Mutating a minibinder against a Pseudomonas cupin domain-containing protein

The target is a cupin domain-containing protein from Pseudomonas, or possibly one domain of it.

Target sequence: MNMTPLDRQKVGTHRINLPAYDWESTDLNGFLIKPIFEDKKTGERTMLMKVEPGAFTESHCHDQLEEVFILEGTLYDDENVYSAGQYCQRAVGAFHTAGSQEGCVVLLVYRCDQ

Starting binder sequence: DEEYEKEQREFAELMRELYRKSKEAFDEFLKIYRKAFRKVKKKVRELYESYGGSLSLEAFKRAARRILAKFYKEMKKVLREALRKLQ

All structures and outcomes here are computed predictions that have not been checked by experiment.

1. With F37W installed, the design is predicted to be an inferior binder. In the parent sequence, F37 on the binder's helix 2 rests against target S59, D78, H96 and T97. The variant has no reliable bound arrangement, so its contacts cannot be read. The larger ring may be hard to accommodate in this particular background. F37 stays.

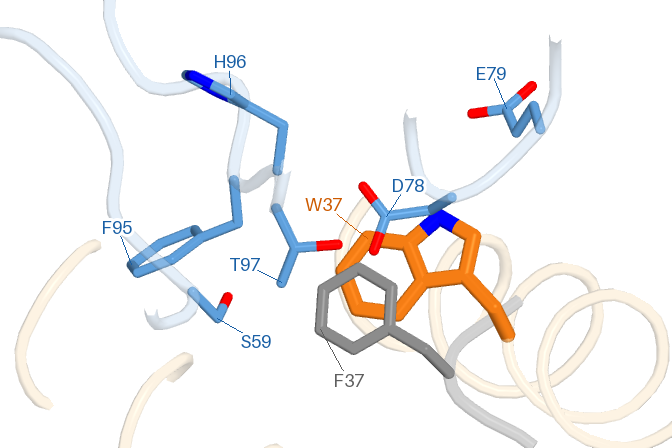
F37W near target S59, D78, E79, F95, H96 and T97, with the old side chain gray, the new one orange and target residues blue. Throughout, dashed lines are the polar contacts of just the one model drawn; the text goes by what most predictions agree on, which may be fewer bonds.

2. Judged against the parent sequence, the R38K variant's predicted hold on the target is looser. Binder R38, on helix 2, lies against target D78 and E79 and hydrogen bonds to the D78 backbone. Lysine keeps the charge but lacks arginine's reach and flat array of hydrogen bond donors. That may be what matters, though the variant's placement is too uncertain to tell. The mutation is dropped.

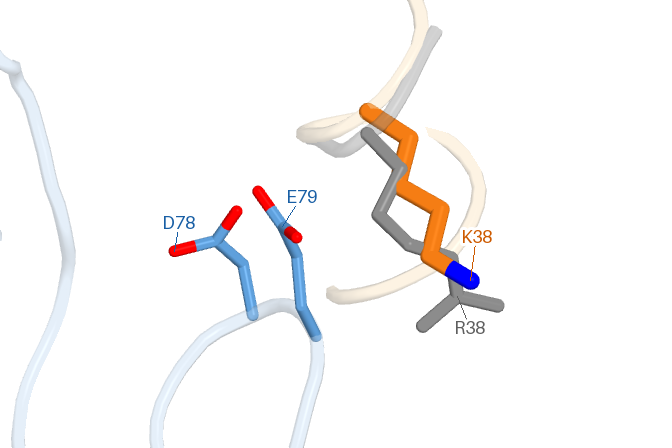
R38K beside target D78 and E79.

3. The model suggests that Y19A leaves affinity higher than before. Binder Y19, on helix 1, leans on target G54, whereas alanine makes no lasting contact. Elsewhere, binder Y4 gains packing with target S59 and F95, and binder Q8 with target S59. On helix 2, D27 loses its hydrogen bond to target Q101, and L30 leaves target Y76 and Q101. Removing the long side chain may let helix 1 seat better. This variant becomes the parent sequence.

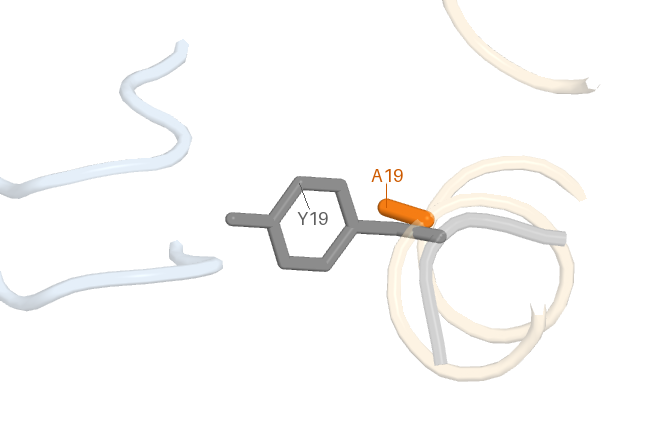
Y19A, with the old binder laid onto the new pose and no target residue close enough to draw.

4. Q8N+A19N+F37W: a far better binder, by prediction. On helix 1, the shorter N8 gives up a hydrogen bond to target E58 but still fits against E58 and S59 and bonds to the S59 backbone. Binder N19 adds a hydrogen bond to target Q101. Binder W37 lies against target D78 and E79, as F37 does in the Y19A background. Binder R34 also gains a bond to the backbone of target D77, while binder R9 loses its packing with target E58. No single mutation can take the credit, but the contrast with variant 1 suggests that tryptophan's effect depends on its surroundings. All three are carried forward.

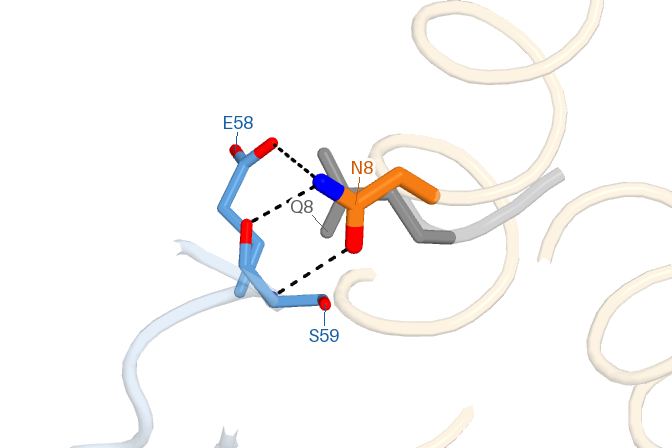
Q8N beside target E58 and S59.

5. If Y72Q is applied, binding is expected to go down sharply. The ring of Y72, on the binder's helix 3, sits against target S59. Glutamine meets target E58 instead, and the binder shifts. Its Y4 and N8 lose their hydrogen bonds to target S59, and Y4 also leaves target F95. New contacts, including a salt bridge from binder R16 to target E52, do not compensate. The ring probably helps hold the binder in register around target S59. Y72 stays.

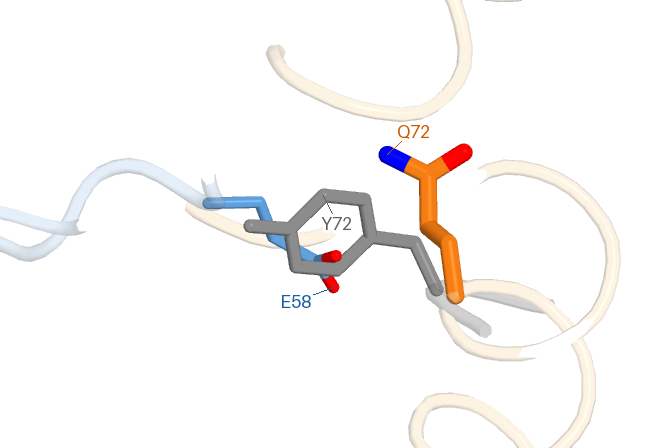
Y72Q near target E58, with the old binder laid onto the new pose.

6. The computed verdict on N8H is strongly detrimental. Binder N8 tucks against target E58 and S59 and bonds to the S59 backbone. With histidine, no trustworthy complex emerges. A plausible reading is that the rigid ring cannot reproduce a backbone bond that both glutamine and asparagine manage. The parent sequence is unchanged.

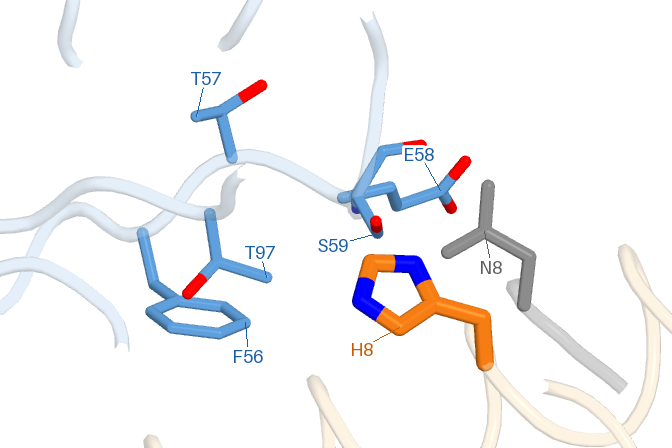
N8H among target F56, T57, E58, S59 and T97.

7. With A12Y+W37N installed, the design is expected to prove an inferior binder. On helix 1, Y12 keeps alanine's contacts with target F56 and E58 and adds T57. On helix 2, N37 reaches target D78 but no longer E79. Some contacts appear elsewhere, but binder N8 loses its packing with target E58, binder F11 leaves target F56, and binder R16 loses its bond to that residue's backbone. Crowding along helix 1 or reduced coverage at binder position 37 could be responsible. Neither mutation is kept.

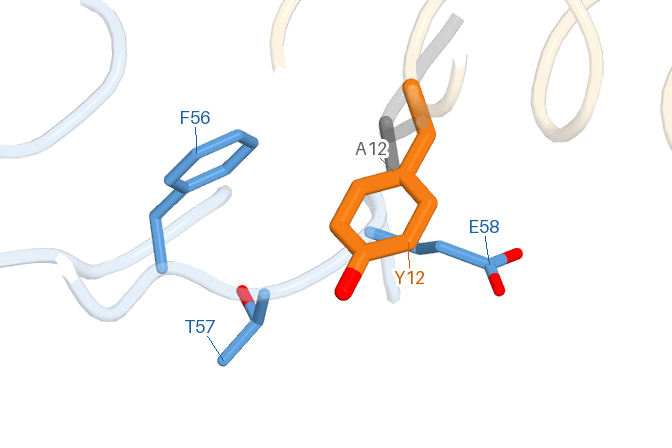
A12Y beside target F56, T57 and E58.

8. Compared with the parent sequence, the N8I+W37H variant's modelled hold is far looser. There is no dependable pose to inspect. Isoleucine's side chain cannot supply the hydrogen bond from binder N8 to the backbone of target S59, and histidine offers less surface than tryptophan to target D78 and E79. Either could hurt, and the pair is discarded.

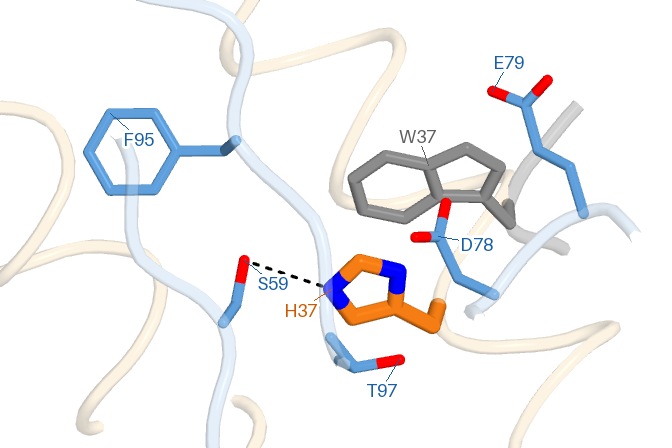
W37H near target S59, D78, E79, F95 and T97.

9. The model suggests that F26V+R66K leaves affinity higher than before. On helix 2, F26 contacts target Y76 and Q101, while the smaller valine retains only Q101. Binder N19 switches its hydrogen bond from target Q101 to Y76 and settles against target G54, and binder K23 now meets target Q101. Position 66, on helix 3, has no persistent target contact with either side chain. Extra room near target Y76 is therefore the more tempting explanation, but the mutations are not tested separately. Both enter the parent sequence.

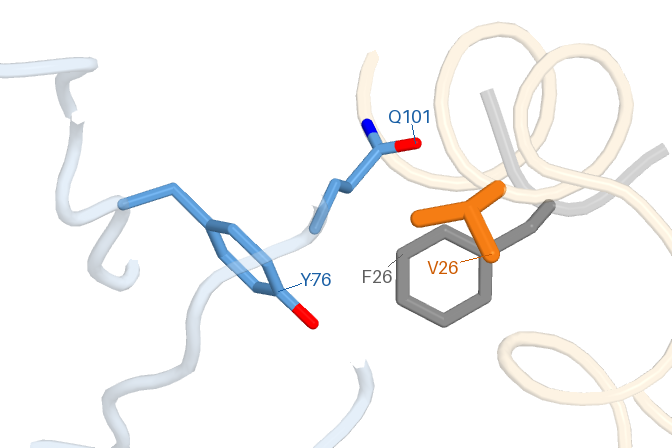
F26V beside target Y76 and Q101.

10. R9K: essentially no change in predicted binding. Either side chain at this helix 1 position only grazes target E58, which probably explains why exchanging one positive residue for another matters little. Binder R16 loses its packing against target F56 without evident cost. R9 stays.

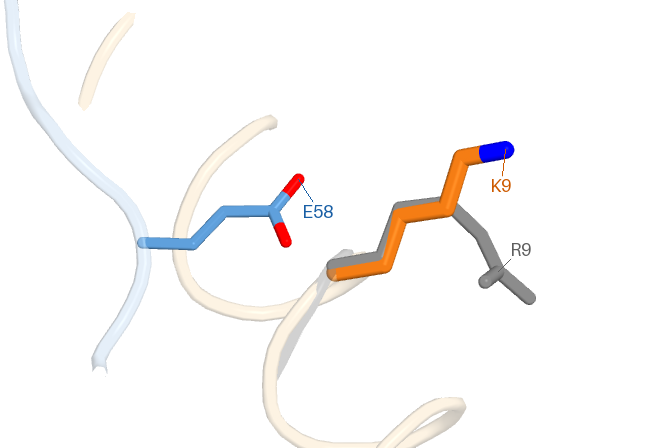
R9K beside target E58.

11. If Y4F+Y72F is applied, predicted binding stays about flat. Both mutations remove a hydroxyl and keep the ring. Binder Y4 contacts target S59 and hydrogen bonds to its side chain and backbone, whereas F4 rests on target F95 instead. Binder F72 meets target S59 as the tyrosine does. The new aromatic contact may offset the lost bonds. Neither mutation is adopted.

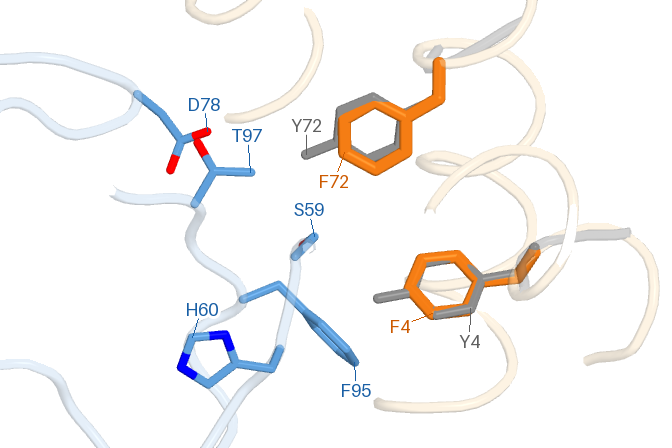
Y4F+Y72F near target S59, H60, D78, F95 and T97.

12. For F60Y+Y72F, the computed verdict is inconsequential. On helix 3, Y60 keeps phenylalanine's contact with target G93, adds a hydrogen bond to its backbone and reaches target F95. Binder F72 touches target T97 as well as S59, while binder Y4 loses its packing on target S59. The added contacts bring no clear net benefit, so the parent sequence stands.

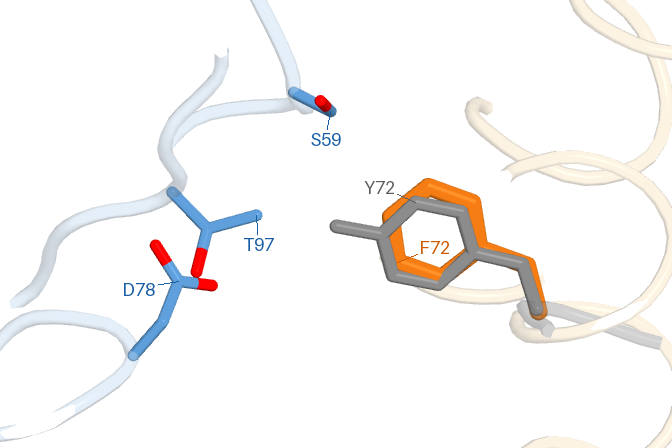
Y72F near target S59, D78 and T97.

13. With E5K installed, the design is predicted to be a roughly equivalent binder. Neither residue at this helix 1 position engages the target consistently, so the charge reversal probably has little to act on. Binder F60 slips off target G93 with no apparent penalty. E5 is retained.

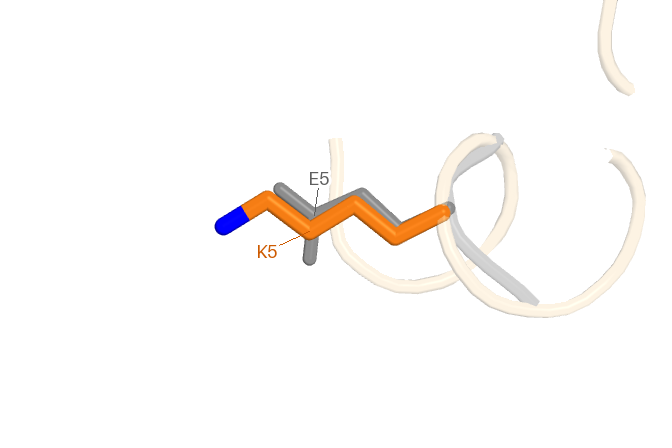
E5K, with no target residue close enough to draw.

14. Judged against the parent sequence, the E7F+Y48F+F60Y variant's predicted hold is much looser. Position 7 on helix 1 makes no sustained contact before or after. F48 on helix 2 newly brushes target V92 and G93, and binder Y60 makes the same contacts as in variant 12. Along helix 1, R16 gains contact with target G54 and N19 with target Q101, but Y4 and N8 lose packing on target S59, and N8 loses its backbone bond there. That weakened attachment may explain the drop, although the contacts do not reveal which mutation causes it. None is kept.

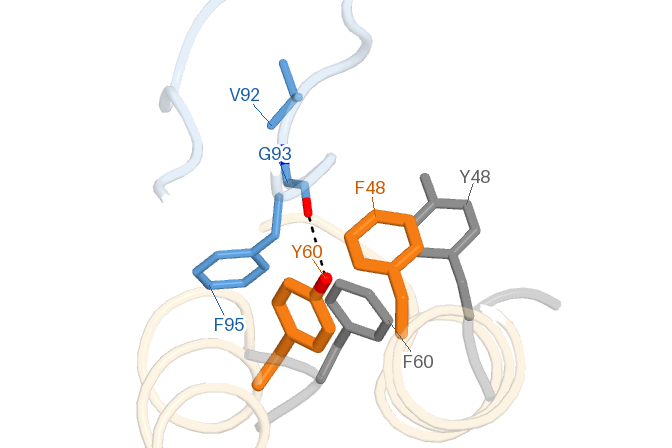
Y48F+F60Y near target V92, G93 and F95.

15. The model suggests that N19H+K23G+E74K leaves affinity about where it was. Binder H19 preserves asparagine's contact with target G54 and hydrogen bond to target Y76, and adds packing against Y76 and Q101. On helix 2, G23 gives up most of lysine's contact with target Q101. Position 74 on helix 3 remains uninvolved. Binder R16 and F60 also lose some packing, so gains and losses may cancel. The parent sequence is retained.

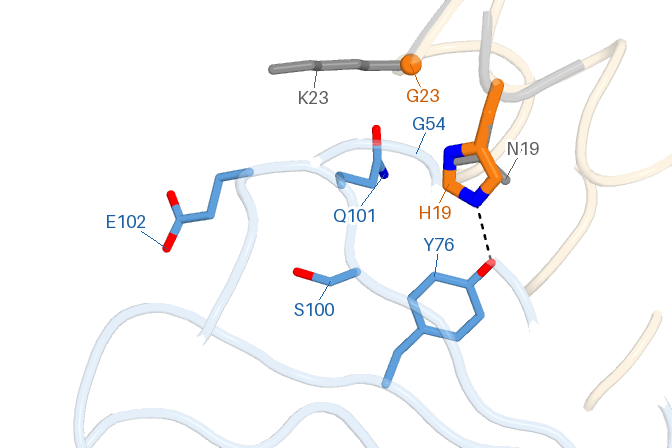
N19H+K23G near target G54, Y76, S100, Q101 and E102.

16. D27E+K41E+Y72F: no appreciable change in computed binding. On helix 2, E27 trades aspartate's hydrogen bond to target Q101 for a glancing contact, and E41 replaces a salt bridge to target E79 with neighboring negative charges. Binder F72 stays against target S59. The contacts do not explain why this costs so little, though exposure to water can weaken charge interactions. These mutations are not carried forward.

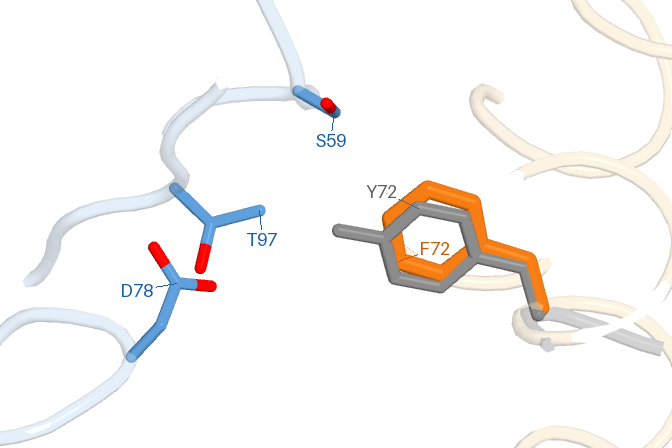
Y72F with target S59, D78 and T97 alongside.

The best design overall is variant 9, which carries Q8N+Y19N+F26V+F37W+R66K relative to the start. It is predicted to bind far better than the starting design, and its interface is modelled with confidence.

Final binder sequence: DEEYEKENREFAELMRELNRKSKEAVDEFLKIYRKAWRKVKKKVRELYESYGGSLSLEAFKRAARKILAKFYKEMKKVLREALRKLQ

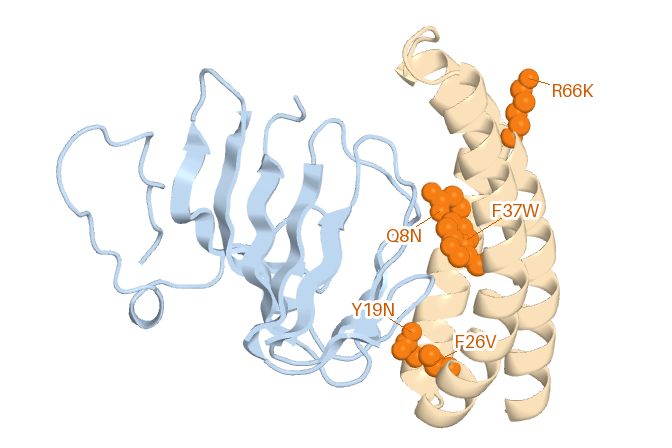
The whole final complex, with the target pale blue, the binder pale orange and side chains that differ from the start as orange spheres.

What the predictions favor most clearly is a binder well seated around target E58 and S59. That calls for an amide at binder position 8 that can bond to the backbone of target S59, asparagine in the best design, supported by aromatic rings at binder positions 4 and 72. The hydroxyls on those rings appear dispensable. Farther along helix 1, F11, A12, M15 and R16 cover target F56, while K61, A64, R65 and L68 on helix 3 surround target F95, although these positions are largely untested.

Near target G54, Y76 and Q101, the predictions favor something smaller than tyrosine at binder position 19, where asparagine or histidine can bond to target Y76 in designs with valine at binder position 26. Against target D78 and E79, the best design presents Y33, R34 and a large aromatic at position 37, with tryptophan succeeding only alongside other mutations. The salt bridge from binder K41 appears optional.

The mutations to avoid, on these predictions, are N8H, Y72Q and, at least in the starting background, R38K or F37W alone. A12Y+W37N, N8I+W37H and E7F+Y48F+F60Y are disfavored as combinations. Extra contacts elsewhere are not expected to make up for losing the hydrogen bond between binder position 8 and the backbone of target S59.